Nanobody variants against a bacterial DUF2185 domain-containing protein

The starting design was a 119-residue nanobody (VHH) that sat against its target, a bacterial DUF2185 domain-containing protein, through all three CDR loops. All structures and binding effects came from a computer model's assessment of the interface, not from measurement.

Target sequence: MAISNWVFSDEPNVMVITTRNIINNINPILSVWHDEEDRMWQFLDGTDVNEEDAMIVSLEKIVDIDNSVEEVSNLPLGWVAWREQKGSAWREQKGSAWKKQRG

Starting design: QLQLVESGGGLVQPGGSLRLSCEASGSNKFIFKYAWYRQAPGKQRELVAWINFFGITKYADSVKGRFTISRDNAKNTVYLQMNSLRPEDTAIYYCAAYTTRFPTKYYHWGKGTPVTVSS

Modelled complex:
């Protein structure tokens, strides 16, 4: 790993949340979350995340899969980045407060 | 739809212990974090503890060293072990589960389980 190429402030070996379908290259990364409360990153495919599909991997593994996430490496705590498809520009927005599940 | 059912509350003497449980059911959604909150009569609901998917925890200062939050992902259950209970711990204890459905983060509440610490 070339340290001079690493753009995230978090170390490459920090653990992050993603999905099985992203790791297996079935679905693209379409949203990136930088959670304020626990400072964790999530790399998701825009679908509902089921328990059986959630995976924990290193941040460097995510960058190996899709280095376009480097474009949002400065995403502030509490923000989300998203895009309509792989190759589209990222849009960033401050995440909302947690909401009660609608019935 | 995700449902949370708390159990383990009751009446206990000061210095005693209780273990609360909260089972999540009715959905396969990934739960990023569980939390326990409590609400005493006449007071606002306050955070007691949370635990995220990695097992990282946070506790309110008033319960540190006495309460332990844990989770069993295979059983979709979160626990709160409450030791050295004091009268000021008397409250209704609520379980919360935190999920995400892009672009929104959602939480779900249980119905609560009452805990009374009294001589």
């Amino acid at each position: 790993m070339a340290i001079s190429n690493w753009v995230f402030s978090d170390e490459p070996n920090v653990m992050v949340i993603t999905t099985r379908n992203i790791i297996n290259n079935i679905n693209p990364i379409l949203s990136v979350w930088h959670d304020e409360e626990d400072r964790m990153w999530q790399f998701l495919d825009g679908t509902d995340v089921n328990e059986e599909d959630a995976m924990i991997v290193s941040l460097e593994k995510i960058v190996d899969i899709d280095n376009s996430v480097e474009e949002v490496s400065n995403l502030p705590l509490g923000w989300v980045a998203w895009r309509e498809q792989k190759g589209s520009a990222w849009r960033e927005q401050k995440g909302s407060a947690w909401k009660k599940q609608r019935g | 739809q995700l449902q949370l059912v708390e159990s383990g509350g009751g009446l206990v003497q000061p210095g005693g212990s209780l273990r609360l449980s909260c089972e999540a059911s009715g959905s396969n959604k990934f739960i990023f974090k569980y939390a326990w909150y409590r609400q005493a009569p006449g007071k606002q609901r306050e955070l007691v503890a949370w635990i995220n998917f990695f097992g990282i925890t946070k506790y309110a200062d008033s319960v540190k060293g006495r309460f332990t939050i844990s989770r069993d992902n295979a059983k979709n259950t979160v626990y709160l072990q409450m030791n050295s209970l004091r009268p000021e711990d008397t409250a209704i204890y609520y379980c919360a589960a935190y999920t995400t459905r892009f672009p929104t983060k959602y939480y779900h509440w249980g119905k609560g389980t009452p805990v009374t610490v009294s001589s």

Numbering is sequential along each chain and follows no antibody scheme. In CDR1, F30 and F32 lay against target I17, while K33 formed a salt bridge with target E37. In CDR2, F53 and F54 covered a hydrophobic patch around target I56. CDR3 placed F102 among target W33, V80 and W82, then ran alongside the target's C-terminal loop. Each candidate was built on and compared with the baseline, the best design up to that point.

1. T100I with K105R gave a poorer predicted binder. Binder T100 had only grazed the target, whereas K105 lay against target W33 and W98 and paired with D35. Arginine keeps the charge, but its broader tip may have fitted less well. The candidate could not be placed reliably, and neither substitution was tested alone.

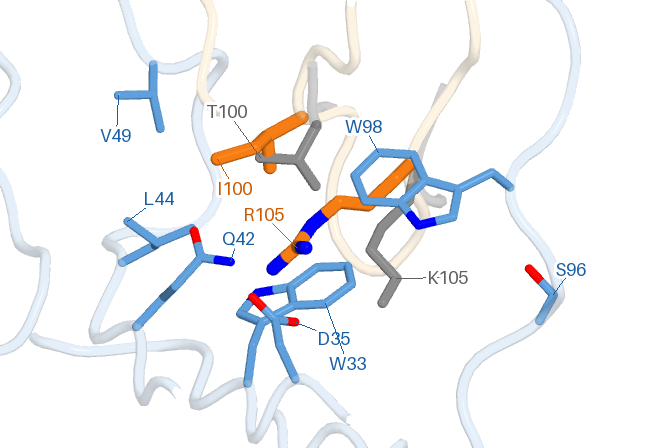
T100I and K105R laid onto the baseline pose near target W33, D35, L44 and W98, with old side chains gray, new ones orange and target residues blue. Throughout, dashed lines are the polar contacts of just the one model drawn; the text goes by what most predictions agree on, which may be fewer bonds.

2. F32P and F54R together were expected to hurt binding. F32 had contacted target I17 and Q42, and F54 had covered target M15, V16, I17, M40 and I56. No dependable pose emerged, but proline could have distorted CDR1, and arginine would have brought a charge to a nonpolar patch.

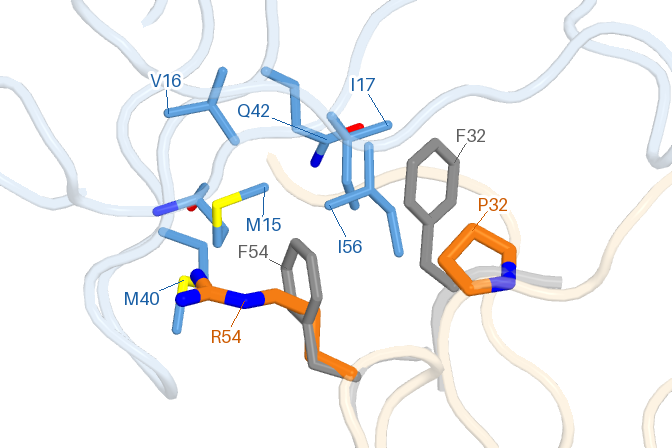
F32P and F54R laid onto the baseline pose, with target M15, I17, M40, Q42 and I56.

3. The F30N, Y106F candidate was predicted to bind more weakly. F30 had nestled among target I17, V49, N50, E51 and A54, while Y106 rested on target K99 and Q101. A small polar asparagine probably could not replace the ring's packing, although the new contacts were uncertain and Y106F may have contributed.

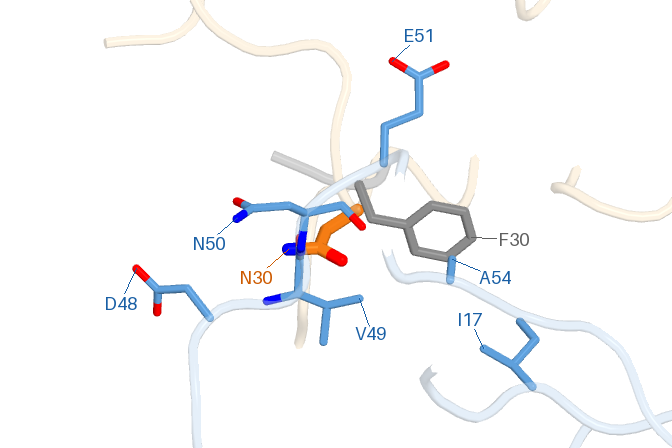
F30N laid onto the baseline pose, with target I17, V49, N50, E51 and A54.

4. P103I alone made a poorer predicted binder. The proline had only brushed target W33, and the isoleucine's position was unresolved, so the contacts did not explain the result. A bulkier residue may have been hard to accommodate beside binder F102.

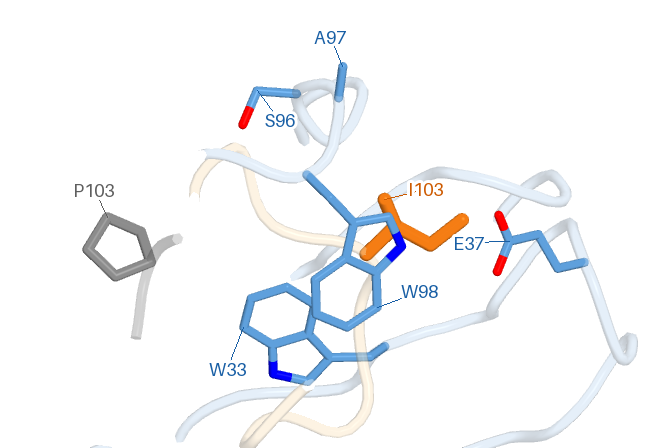
P103I laid onto the baseline pose, with target W33, E37 and W98.

5. Combining F32D with Y98W was expected to hurt. Binder F32 had packed against target I17 and Q42, and binder Y98 against target W98. The model found no settled arrangement. Exchanging a ring for a carboxylate beside target I17 was a plausible cost, as was the added bulk of tryptophan.

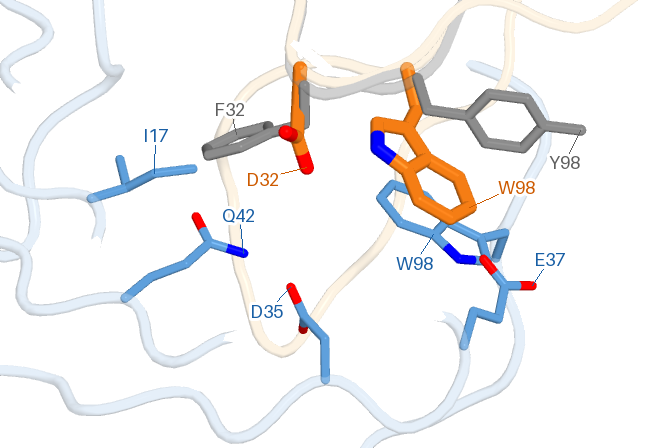
F32D and Y98W laid onto the baseline pose, with target I17, D35, E37, Q42 and W98.

6. With N28T and Y106E, the nanobody was predicted to bind more weakly. N28 had touched target N50 and made a backbone hydrogen bond to E51. Y106 had lain along target K99 and Q101, where glutamate would offer a complementary charge but less packing surface. The pose was uncertain, and the two effects could not be separated.

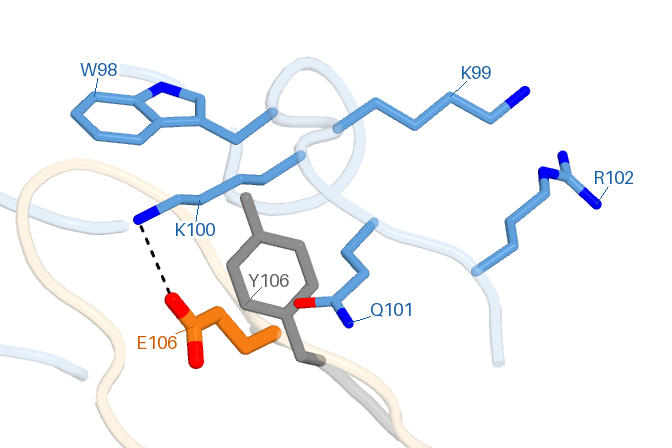
Y106E beside target K99, K100, Q101 and R102.

7. N52D was a poorer predicted binder. Binder N52 had hydrogen-bonded to target D38. Aspartate has nearly the same shape but lacks the amide donor and would probably repel D38, though no reliable pose was available to confirm this.

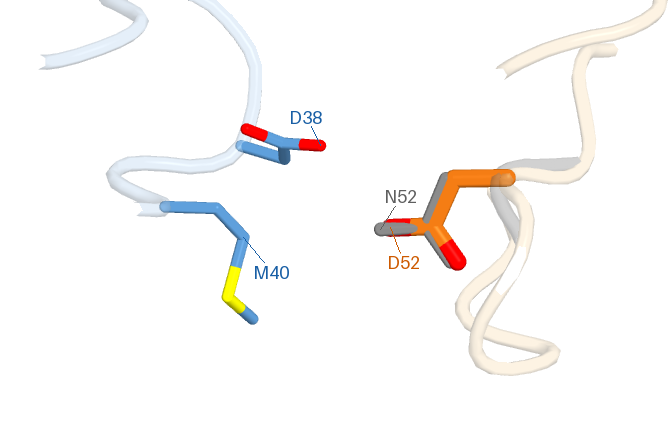
N52D laid onto the baseline pose, with target D38 and M40.

8. F102Y plus Y107V was expected to hurt binding. Binder F102 had sat against target S31, W33, V80 and W82, and Y107 against target W98, K99 and K100. The new contacts could not be assigned. An added hydroxyl may have crowded the first site, or valine may have covered too little of the second.

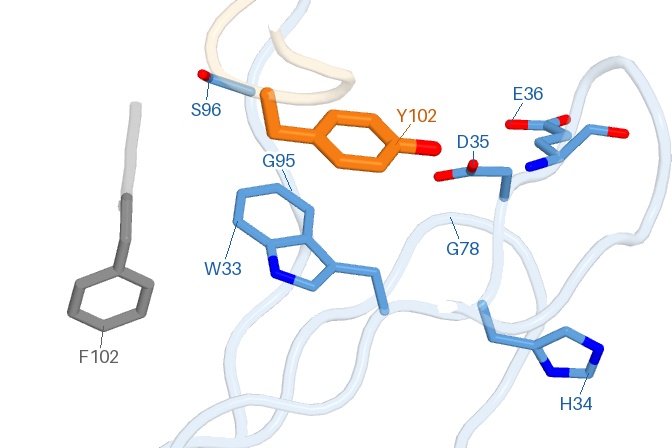
F102Y laid onto the baseline pose, with target W33, H34, D35 and S96.

9. The candidate carrying F53N and T104S was predicted to bind more weakly. F53 had leaned on target I56, and T104 on target K99. Both substitutions removed nonpolar surface, a possible explanation that remained tentative without a trustworthy pose.

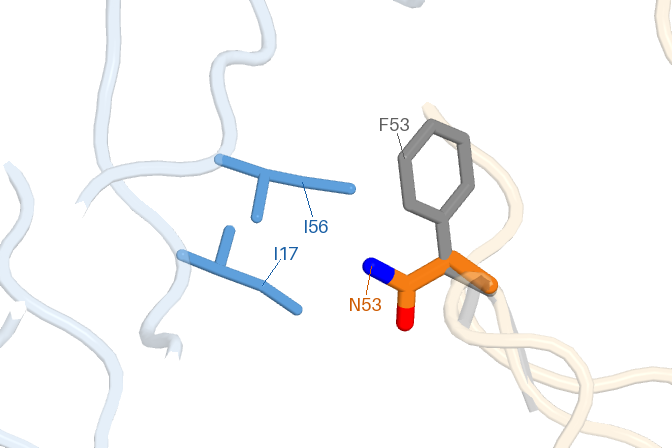
F53N laid onto the baseline pose, with target I17 and I56.

10. F102G with P103I gave a better predicted binder. I103 took over the packing against target W33, V80 and W82, while G102 made only glancing contact. Binder T100 gained contact with target W33, binder I31 gained a backbone hydrogen bond to target E51, and F32 traded target I17 and Q42 for W98. Since P103I alone had been unfavorable, removing the neighboring ring probably gave isoleucine the room or flexibility it needed. Both substitutions entered the baseline.

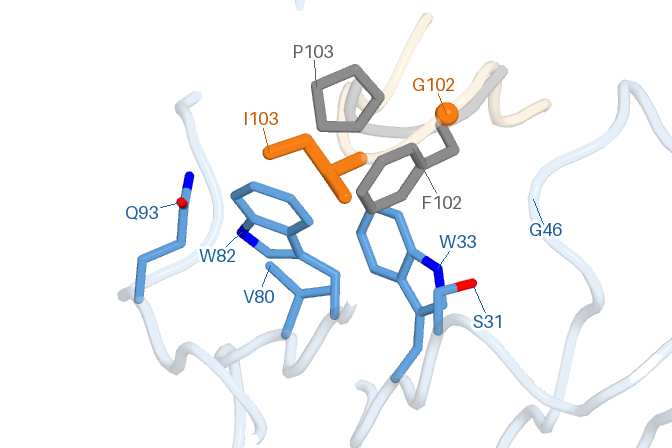
F102G and P103I with target S31, W33, V80 and W82.

11. K29H and W50R together were expected to hurt badly. K29 had skimmed the target from D48 to E51, and W50 had rested against target E37 and D38. Arginine might seem suited to those acids, but the candidate had no well-defined pose. Losing either the broad indole or the lysine's charge could have mattered.

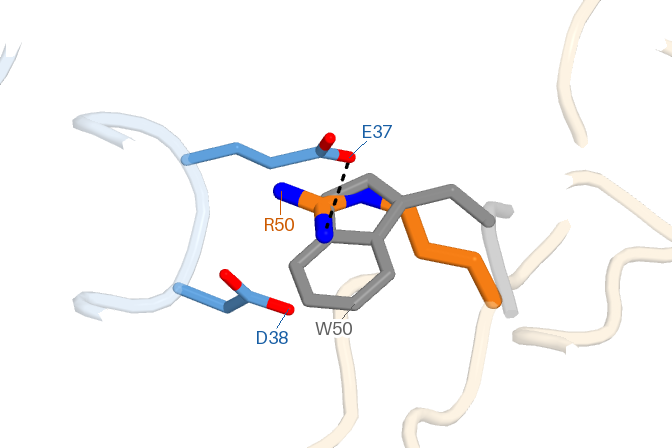
W50R with target E37 and D38.

12. N28S with K29G produced a much poorer predicted binder. N28 had held this end of CDR1 against target N50 and E51, with K29 lightly engaged nearby. The new arrangement was unclear. Glycine may have loosened the loop, and, as in the previous candidate, a positive charge near acidic target residues was lost.

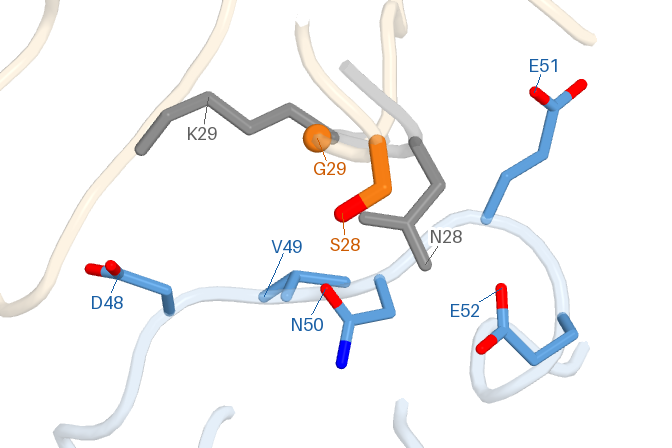
N28S and K29G with target D48, V49, N50 and E51.

13. F54L was predicted to bind more tightly. Leucine kept the contacts with target M15, M40 and I56 and gave up those with V16 and I17. A smaller hydrophobic side chain apparently fitted the patch more comfortably despite touching less of it. L54 was carried forward.

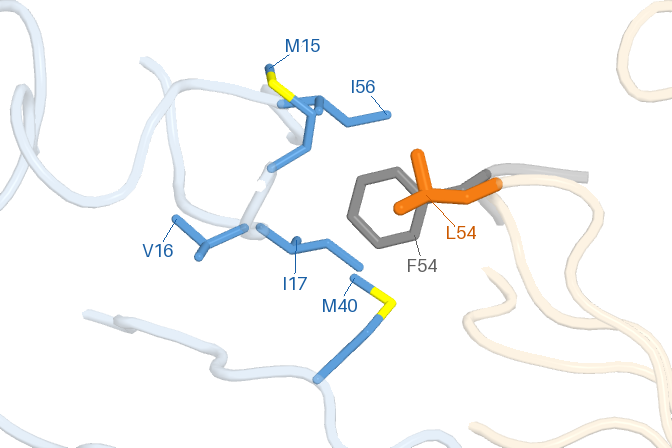
F54L with target M15, V16, I17, M40 and I56.

14. Pairing Y98E with T104P was expected to hurt. Binder E98 lost the tyrosine's packing on target W98 and sat near the like charges of target D35 and E37. P104 scarcely reached target K99. Binder K105 also lost its contact with target W98 and its backbone hydrogen bond to K99, and the salt bridge from R101 to target D48 broke, suggesting a wider disturbance of CDR3.

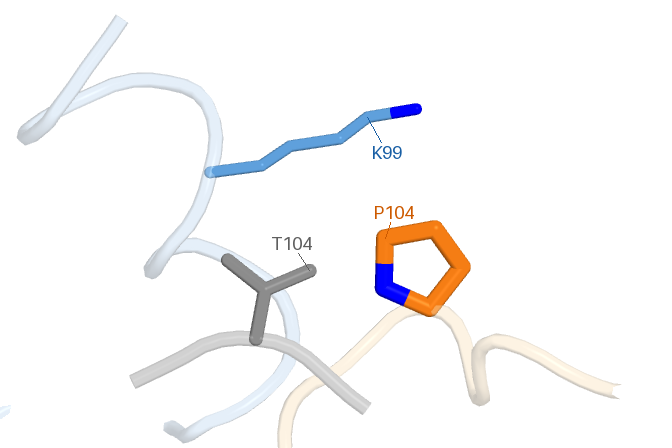
T104P beside target K99, with the old binder laid onto the new pose.

15. F53V with Y98E made a much better predicted binder. V53 kept contact with target I56 and added I17. E98 again lay near target D35 and E37, but binder K33 now formed salt bridges with target D35 and D38 as well as E37. These gains apparently outweighed the loss of Y106's contact with target Q101 and of Y107's backbone hydrogen bonds to target K99 and Q101. Neither substitution could be credited alone, and both joined the baseline.

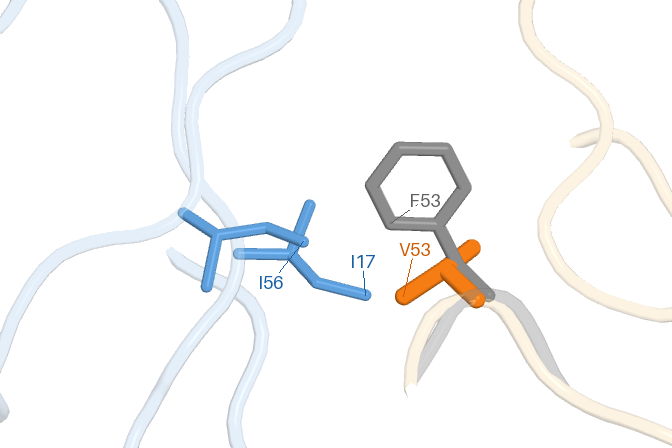
F53V with target I17 and I56.

16. Y106F was predicted to bind far more weakly. In this baseline Y106 rested on target R102, whereas phenylalanine found no lasting partner. The pose shifted, and despite some new contacts, binder N28 and F30 lost their backbone hydrogen bonds to target E51 and V49. The hydroxyl may have helped hold the orientation, though the contacts did not show how.

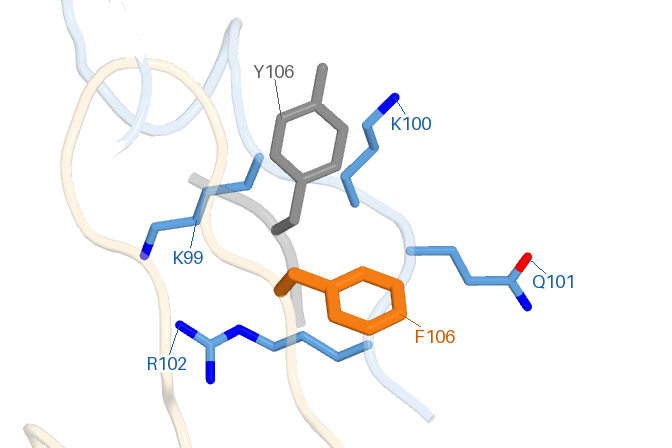
Y106F with target K99, K100, Q101 and R102.

17. N52I was expected to hurt binding greatly. Isoleucine still touched target D38 but could not hydrogen-bond to it, and binder K33 lost its salt bridge to target D35. Together with N52D, this suggested that the site needed a neutral hydrogen-bond donor.

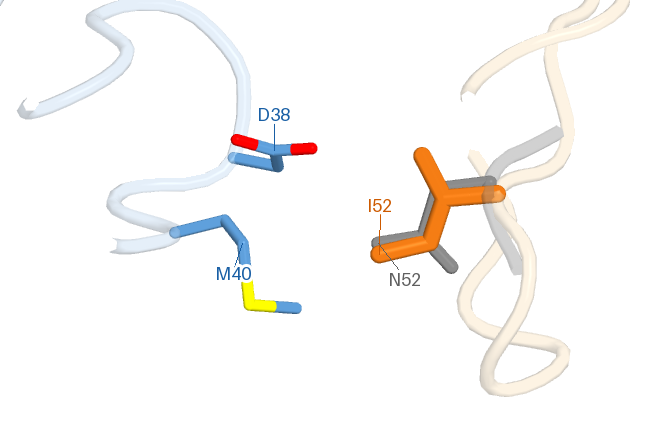
N52I with target D38 and M40.

18. K33S was a far poorer predicted binder. The lysine had bridged target D35, E37 and D38, while the short, neutral serine made no consistent contact. The acidic cluster was probably left without its main countercharge.

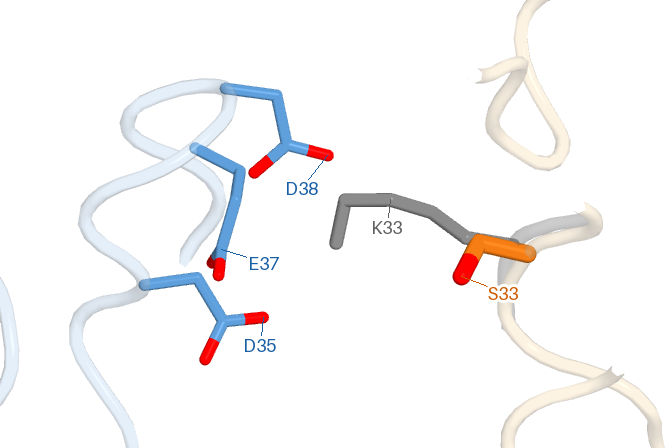
K33S with target D35, E37 and D38.

19. With R101P, the nanobody was predicted to bind much more weakly. Binder R101 had formed a salt bridge with target D48, despite lying near target R102. Proline instead met target I17, V49 and A54 in a shifted pose. That nonpolar contact apparently did not make up for the lost ion pair and the constraint on the loop.

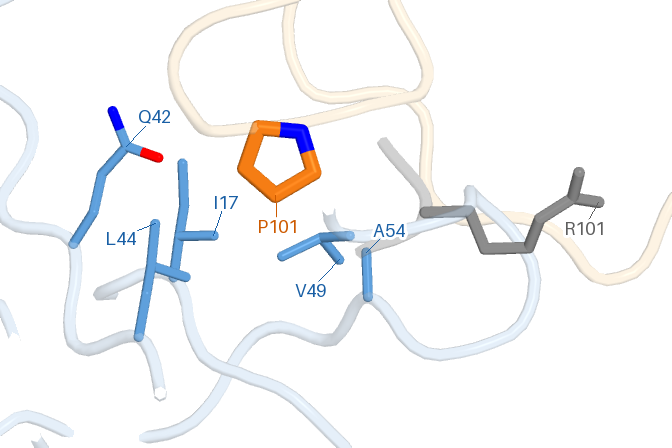
R101P near target I17, V49 and A54, with the old binder laid onto the new pose.

The best design overall was candidate 15, which carried F53V, F54L, Y98E, F102G and P103I. It was predicted to bind far more tightly than the starting design, and its interface was modelled with confidence.

Final design: QLQLVESGGGLVQPGGSLRLSCEASGSNKFIFKYAWYRQAPGKQRELVAWINVLGITKYADSVKGRFTISRDNAKNTVYLQMNSLRPEDTAIYYCAAETTRGITKYYHWGKGTPVTVSS

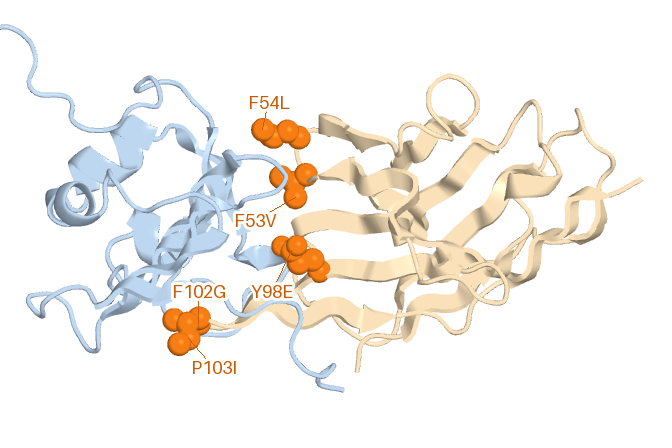
The whole final complex, with the target pale blue, the binder pale orange and side chains that differ from the start as orange spheres.

For this target, the predictions favored a binder that met the acidic D35, E37 and D38 cluster with positive side chains at binder positions 33 and 105 and a neutral amide at 52, with W50 alongside. They also favored arginine at 101, opposite target D48. The nonpolar surfaces suited aliphatic side chains, with V53 and L54 around target I56, and I103 against target V80 and W82 when glycine preceded it. Aromatic residues remained at binder 30 and 32 near target V49, and at 106 and 107 along the target's C-terminal loop.

Single substitutions argued against removing the charge at binder 33, placing an acid or a hydrophobe at 52, putting proline at 101, adding I103 beside F102, or dropping the hydroxyl of Y106. Paired substitutions gave less certain warnings against polar or charged residues at 30, 32, 53 and 54, and against altering N28, K29 or W50.